Interviewer: The binder covers a largely helical patch of the translation initiation inhibitor YjgF from Acetobacter, along with neighbouring loops and strands. It is an antibody Fv, numbered sequentially along each chain.

The target is: MTQKQQADRALVKQHTPHLKHITGGFVLSGITAPHIKGLDMAEQCRAALEQGVELLAKQGHALHDVTHILCTVADAENFPSCFPVFRQFFPSISPTMTLMWLKDAPSSQPKIIFELVVQEEMLEAQEEDYAF

The starting design is: VH: EVQLQESGPSLVKPSQTLSLTCSVTGDSSGFSFSSWIRKFPGNKLEYMGYIFFGDFTYYHPSLKSRISITRDTSKNQHYLQLSSVTTEDTATYYCANFFSDYWGEGTLVTVSA VL: DIVLTQSPATLSVTPGDSVSLSCRASQSVSNYLHWYQQKSHESPRLLIKYASESASGIPSRFSGSGSGTDFTLSINSVETEDFGMYFCQQERSVNYTFGGGTKLEIK

Modelled complex:
Amino acid sequence: MTQKQQADRALVKQHTPHLKHITGGFVLSGITAPHIKGLDMAEQCRAALEQGVELLAKQGHALHDVTHILCTVADAENFPSCFPVFRQFFPSISPTMTLMWLKDAPSSQPKIIFELVVQEEMLEAQEEDYAF
Amino acid sequence: EVQLQESGPSLVKPSQTLSLTCSVTGDSSGFSFSSWIRKFPGNKLEYMGYIFFGDFTYYHPSLKSRISITRDTSKNQHYLQLSSVTTEDTATYYCANFFSDYWGEGTLVTVSA
Amino acid sequence: DIVLTQSPATLSVTPGDSVSLSCRASQSVSNYLHWYQQKSHESPRLLIKYASESASGIPSRFSGSGSGTDFTLSINSVETEDFGMYFCQQERSVNYTFGGGTKLEIK
Repeated sequence: MTQKQQADRALVKQHTPHLKHITGGFVLSGITAPHIKGLDMAEQCRAALEQGVELLAKQGHALHDVTHILCTVADAENFPSCFPVFRQFFPSISPTMTLMWLKDAPSSQPKIIFELVVQEEMLEAQEEDYAF
Repeated sequence: EVQLQESGPSLVKPSQTLSLTCSVTGDSSGFSFSSWIRKFPGNKLEYMGYIFFGDFTYYHPSLKSRISITRDTSKNQHYLQLSSVTTEDTATYYCANFFSDYWGEGTLVTVSA
Repeated sequence: DIVLTQSPATLSVTPGDSVSLSCRASQSVSNYLHWYQQKSHESPRLLIKYASESASGIPSRFSGSGSGTDFTLSINSVETEDFGMYFCQQERSVNYTFGGGTKLEIK
């Protein structure tokens, strides 16, 4: 596999939703707008969170079960346009959030990527994976 | 219920810095989003700027060189500083929390020599 | 920047009338359009969020409609407590803006 093929494969995996089981819960990674062409930051944010709702439902969960959000932002200047979207999707909950800023991201890449963590409290939760 | 209260001077001289404090009491929920809005004589409202989770700030372009919004989450307070004021900054200043769902009572600030 | 134009500037009505207030955006704001009421000597109160969703505790006589550029706040059977200023606000762009307001007053 060439160096370009490895880079292209990593980009595809980064944008493809996948589930990872953890102690006491799971992580949904790679949540983006399914189609990004022609969508601005707020539109991509909404489409990504709508996909997150669907994927959580397949696991028997809802957004109110989310305990932590990793939000990776490729368009920092327009990130504030996502705030009304966050309010609409999380009206009565306070998940913790980690923001990660991407510098020099290509325009073909999603402007925003979510990782949603659902972790039911366990007495011996793994500290190396998540902070509580 | 969430309650907000603005505090600070009601009279400021031109060229000085206007400093206001917003104190928040009661339950808070959702993402931390704190903002300042002002209403000019004649009922014109201006969204001055806001501060979001992780201390991300945005300021109205016309105020960018003169405005600072900060917060202290341990005190449940956020702050406005507006430097180099003129009489055109005379307005009622409101603080708001949680995407403007909750507004303070407002405080009239007059800029006059 | 997105300009919100509210009309009419003043609307004089008798209690019991039904009225519609207009807000027009200079470019699409999708459904990120909110309505506030401000009575004399009070702070603004959120009435309608996201064009049509009632805020908590708002009487059912208030309703909102529209998307994109044209939005309407409807008040079915105006009550004496409803007189005051009404503002629309958009949160579609990072520079949030308000309309100029509509004054609802007793005829």

What lies on that patch?

Designer: Target F79, F83, F86, F90, M97 and W101 offer hydrophobic surface to the heavy chain. The light chain faces target P84, Q88 and the charged D40, E43 and R46, while R87 lies within reach of both. All structures and binding outcomes here are computed, not measured.

Interviewer: Is binding impaired by heavy-chain F33Q?

Designer: No, it's predicted to be enhanced. In CDR-H1, the phenylalanine rests against target F83, whereas glutamine makes no lasting contact, so the contacts don't explain the gain. This variant becomes the reference, the best design so far, on which the next swap builds.

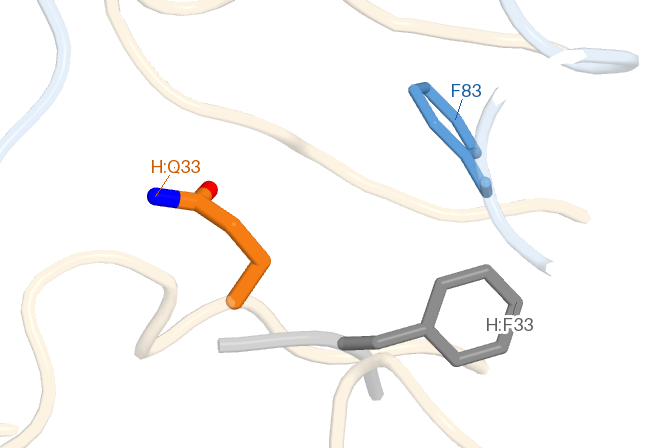
Heavy-chain F33Q beside target F83, with the old side chain gray, the new one orange and target residues blue. In every panel, a dashed line is a polar contact in that particular model; a bond that most other predictions lack is treated as absent in the text.

Interviewer: Say we put in heavy-chain F31L. Gain, loss, or no real change?

Designer: No real change is predicted. This CDR-H1 ring lies against target F90, S94, P95 and M97, which the smaller leucine only grazes. Looser packing seems tolerated here, and the reference stays.

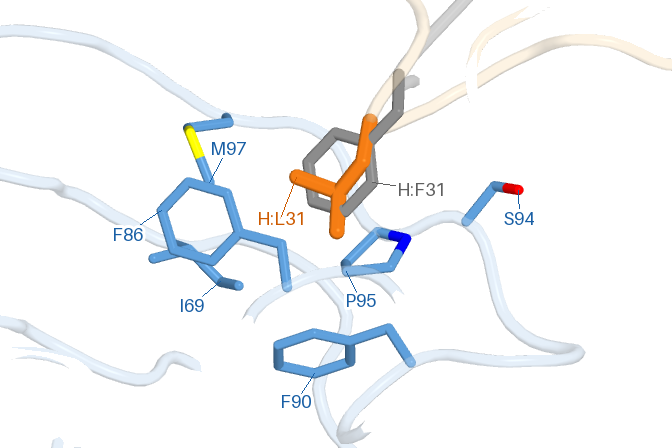
Heavy-chain F31L with target F90, S94, P95 and M97.

Interviewer: In what direction, if any, would light-chain H34D/Y50D move binding?

Designer: Steeply downward, in the prediction. The CDR-L1 histidine only brushes target R87, but the CDR-L2 tyrosine covers P84, R87 and Q88 and hydrogen-bonds to P84's backbone. With two aspartates, no reliable pose emerges. Losing the ring or crowding two negative charges together may be responsible. The pair is dropped.

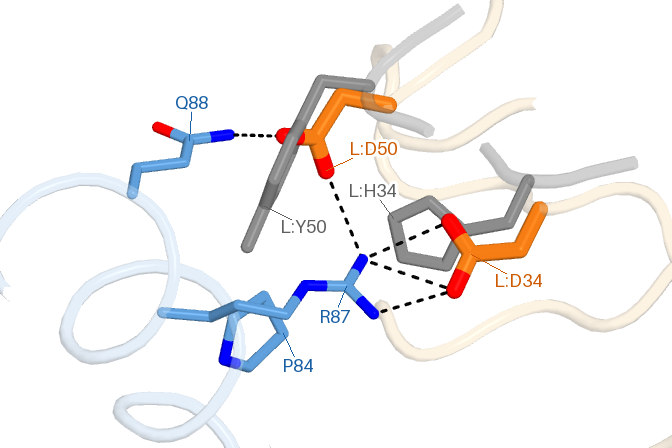
Light-chain H34D/Y50D with target P84, R87 and Q88.

Interviewer: Is heavy-chain G30D/light-chain R92Y an upgrade?

Designer: No, a predicted downgrade, so the reference stands. Glycine and aspartate alike only skim target S94. In CDR-L3, however, arginine forms salt bridges with target D40 and E43, while tyrosine finds no stable partner. Those lost charge pairs are the likelier cause, though the swaps come together and the pose also shifts.

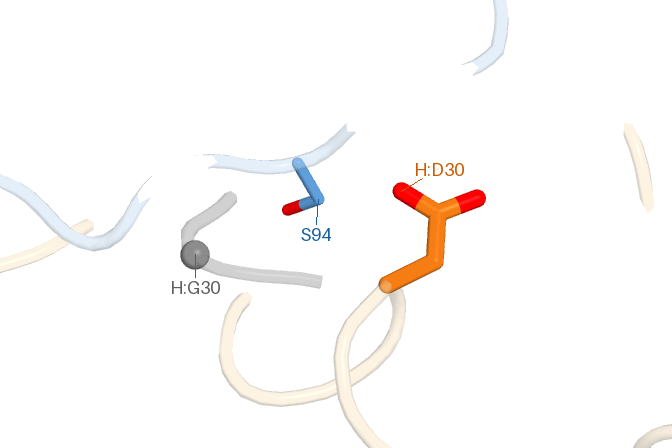
Heavy-chain G30D near target S94, with the old binder laid onto the new pose.

Interviewer: Does light-chain E91K sacrifice binding strength?

Designer: Yes, a great deal of predicted strength. This CDR-L3 glutamate sits against target P84 and forms a salt bridge with R87. With lysine, the model cannot place the binder confidently, probably because one positive charge would face another. Glutamate stays.

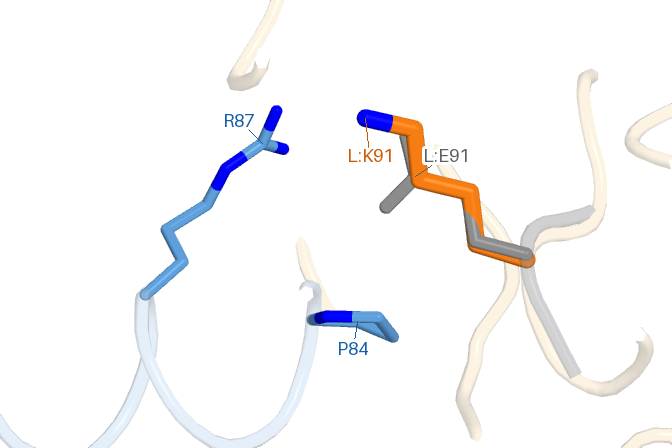
Light-chain E91K with target P84 and R87, laid onto the earlier pose.

Interviewer: Is binding impaired by heavy-chain F52D/light-chain Y32K?

Designer: Yes, severely, by prediction. The CDR-H2 phenylalanine nestles against target F79, F83 and M97, and the CDR-L1 tyrosine against P84 and V85. The variant has no dependable pose and is discarded. Both swaps put a charge where a ring meets nonpolar surface, so either could be costly.

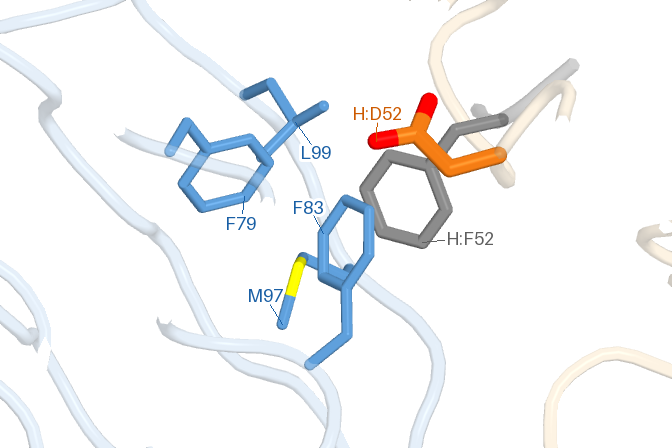
Heavy-chain F52D with target F79, F83 and M97, laid onto the earlier pose.

Interviewer: Suppose we introduce heavy-chain F31W/F98L. Gain, loss, or no real change?

Designer: A predicted gain, and both swaps enter the reference. Tryptophan keeps contact with target F90, P95 and M97, reaches F86 and hydrogen-bonds to P95's backbone. Its broad ring and NH donor plausibly suit this site. In CDR-H3, leucine gives up target F83 and just grazes R87, while heavy-chain F99 takes up F83. The credit can't be divided.

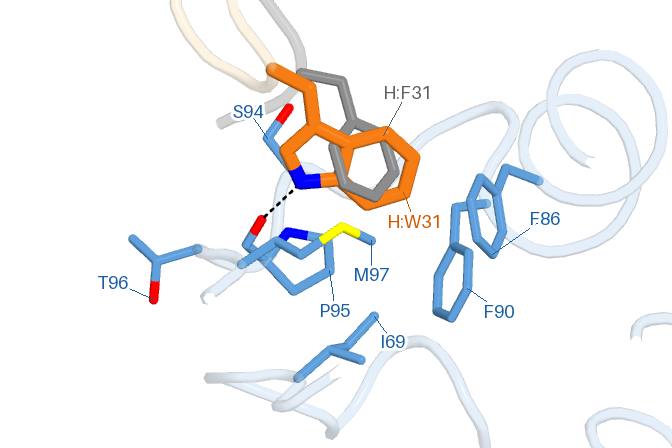
Heavy-chain F31W with target F86, F90, P95 and M97.

Interviewer: Which way, if any, would light-chain N31D/Y50F move binding?

Designer: Upward, the model says, and both are kept. In CDR-L1, asparagine hardly meets target Q88, whereas aspartate hydrogen-bonds to it and forms a salt bridge with R46. Phenylalanine loses the tyrosine's hydrogen bonds and its hold on target P84, but still lies against R87 and Q88. Heavy-chain D101 also pairs with target R87. Better charge matching may outweigh the losses.

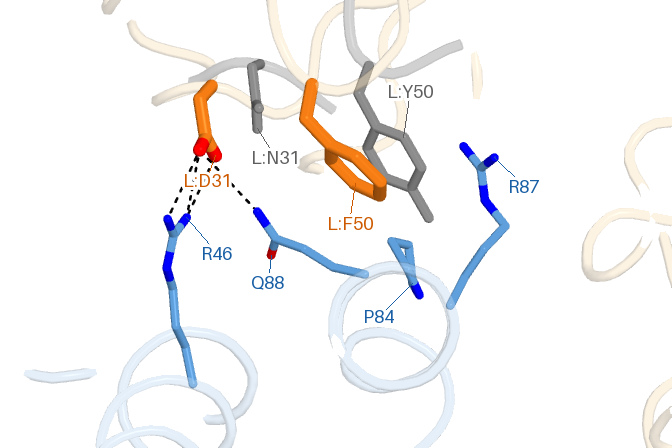
Light-chain N31D/Y50F with target R46, P84, R87 and Q88.

Interviewer: Is heavy-chain F56I/light-chain E91D an upgrade?

Designer: Yes, a predicted upgrade, making this the reference. In CDR-H2, phenylalanine touches target L99 and W101; branched isoleucine meets F79, F83 and W101, perhaps fitting among those rings better. The shorter acid keeps its contact with target P84 and its salt bridge to R87, although light-chain H34 loses a hydrogen bond to that arginine. Either swap could be helping.

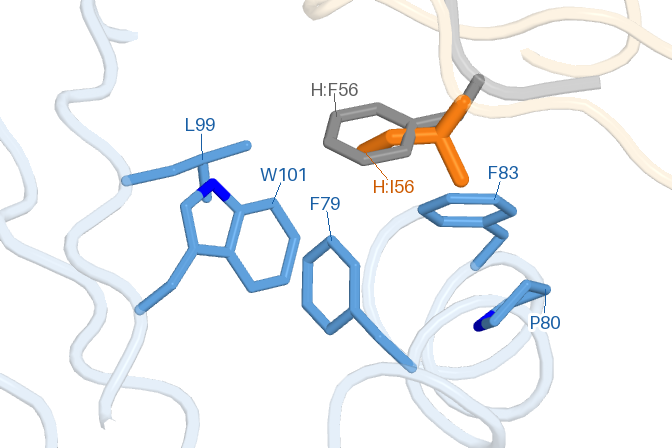
Heavy-chain F56I with target F79, F83, L99 and W101.

Interviewer: Does heavy-chain F99V/light-chain Y32R sacrifice strength?

Designer: Yes, predicted strength falls sharply, and neither is kept. The tyrosine hydrogen-bonds to target R46 and Q88 and covers P84 and V85; arginine instead brings a positive charge near R46, probably repelling it. In CDR-H3, phenylalanine contacts target F86 and R87, while valine meets F83, F86 and I93. The pose shifts, and heavy-chain D101 loses its salt bridge.

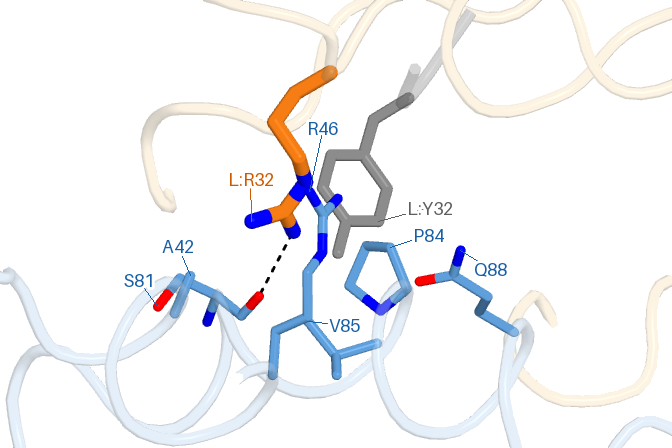
Light-chain Y32R with target R46, P84, V85 and Q88.

Interviewer: Is binding impaired by heavy-chain Y50F/light-chain S30P?

Designer: Yes, it's predicted to weaken, so the reference holds. The CDR-H2 ring keeps target F83 and adds P80. Serine's faint touch on target R46 disappears with proline, and light-chain Y32 loses its hydrogen bond to target Q88. Proline may distort CDR-L1, but the missing tyrosine hydroxyl could matter too.

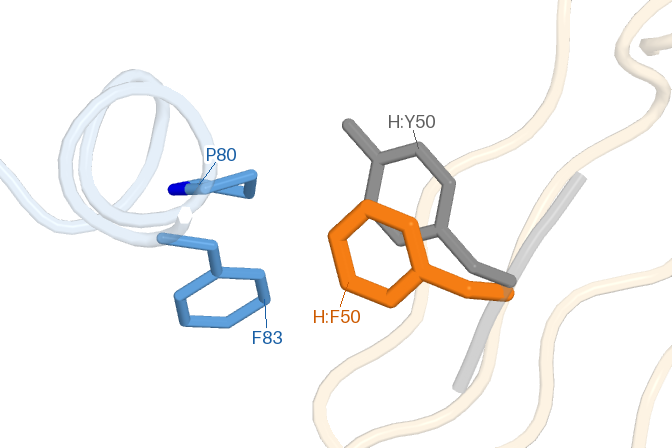
Heavy-chain Y50F with target P80 and F83.

Interviewer: Say the binder carries heavy-chain F99D/light-chain F50L. Gain, loss, or no real change?

Designer: A large predicted loss, and the pair is set aside. Aspartate gains a salt bridge with target R87 but gives up the ring's packing against F86 and R87. Leucine retains target Q88 and lets go of R87. One new charge pair apparently can't replace two rings around that arginine.

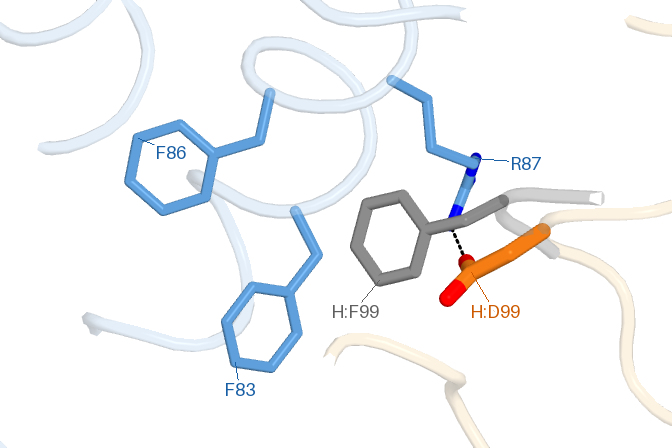
Heavy-chain F99D with target F83, F86 and R87.

Interviewer: In what direction would heavy-chain F99Y/light-chain D31S move binding, if at all?

Designer: Downward, as modelled, leaving the reference unchanged. Tyrosine preserves the packing on target F86 and R87 and adds a hydrogen bond to F90's backbone. Serine forfeits the aspartate's links to target R46 and Q88, and light-chain Y32 also loses its hydrogen bond to Q88. That makes serine the likelier cause, though it isn't tried alone.

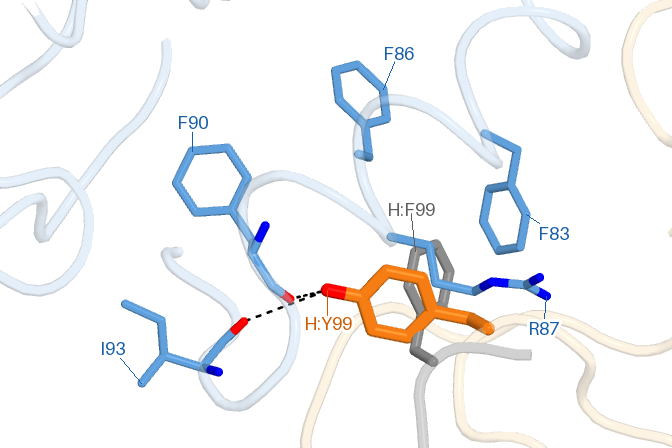
Heavy-chain F99Y with target F86, R87 and F90.

Interviewer: Is heavy-chain F53L/light-chain Y32H an upgrade?

Designer: No, a major predicted downgrade, and it isn't carried forward. In CDR-H2, leucine meets target M97 and L99 just as phenylalanine does. Histidine keeps target R46 and P84 but loses V85 and Q88, and light-chain D31's salt bridge breaks. The smaller ring may support this polar network poorly, though leucine could share the blame.

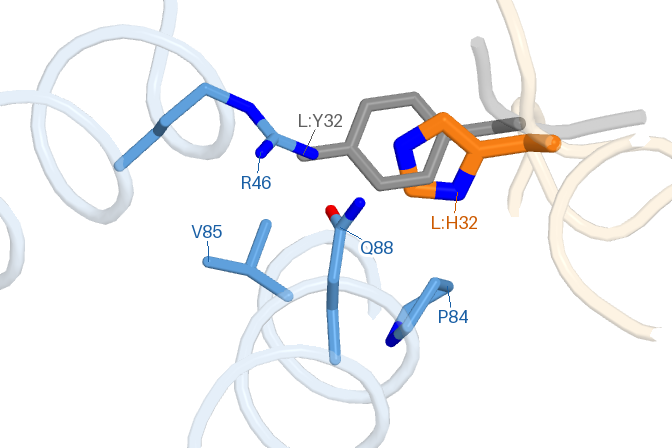
Light-chain Y32H with target R46, P84, V85 and Q88.

Interviewer: Does heavy-chain G30Y/I56V sacrifice strength?

Designer: Yes, predicted strength drops, and the reference remains. Where glycine skims target S94, the tyrosine's backbone hydrogen-bonds to it and the residue leans on T96. Valine, one carbon shorter than isoleucine, keeps target F79 and W101 but misses F83. Light-chain D31 also loses its bond to target Q88. Shorter reach or lost glycine flexibility might outweigh the new contacts.

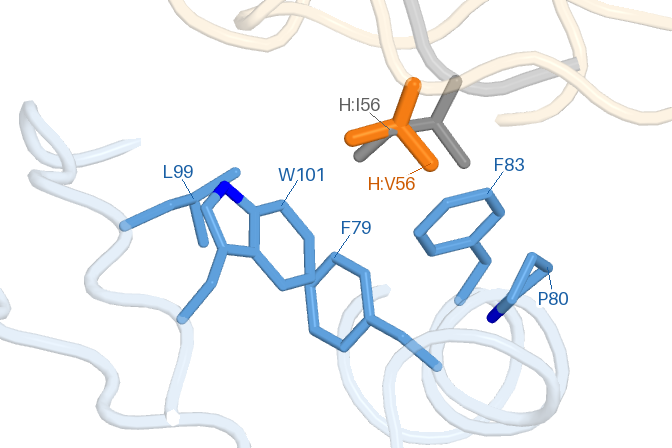
Heavy-chain I56V with target F79, F83 and W101.

Interviewer: Which design comes out best overall?

Designer: The one with heavy-chain F31W/F33Q/F56I/F98L and light-chain N31D/Y50F/E91D. Its predicted binding is far better than the start's, with a confidently modelled interface.

Its sequence is: VH: EVQLQESGPSLVKPSQTLSLTCSVTGDSSGWSQSSWIRKFPGNKLEYMGYIFFGDITYYHPSLKSRISITRDTSKNQHYLQLSSVTTEDTATYYCANLFSDYWGEGTLVTVSA VL: DIVLTQSPATLSVTPGDSVSLSCRASQSVSDYLHWYQQKSHESPRLLIKFASESASGIPSRFSGSGSGTDFTLSINSVETEDFGMYFCQQDRSVNYTFGGGTKLEIK

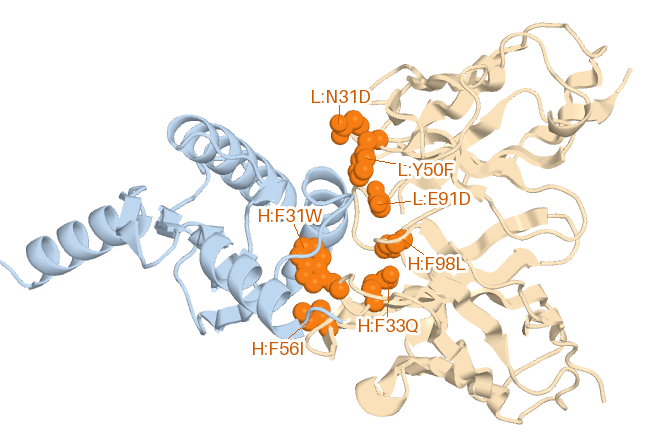
The final complex, with the target pale blue, the binder pale orange and changed side chains as orange spheres.

Interviewer: What does this target want from a binder?

Designer: The predictions favor hydrophobic side chains over its nonpolar face: heavy-chain W31 against target F86, F90 and P95, heavy-chain Y50, F52 and I56 around target F83, and heavy-chain F53 on target M97. Heavy-chain position 33 does better with glutamine than phenylalanine.

They also favor matched charges: light-chain D31 for target R46, light-chain D91 and heavy-chain D101 for target R87, and light-chain R92 for target D40 and E43. Rings belong alongside, with heavy-chain F99 and light-chain F50 on target R87, and light-chain Y32 linking target R46 and Q88.

They disfavor positive charges facing the target's arginines, and trading those rings for charged or smaller side chains. Most of this evidence comes from paired swaps, so the overall pattern is firmer than any single residue's share.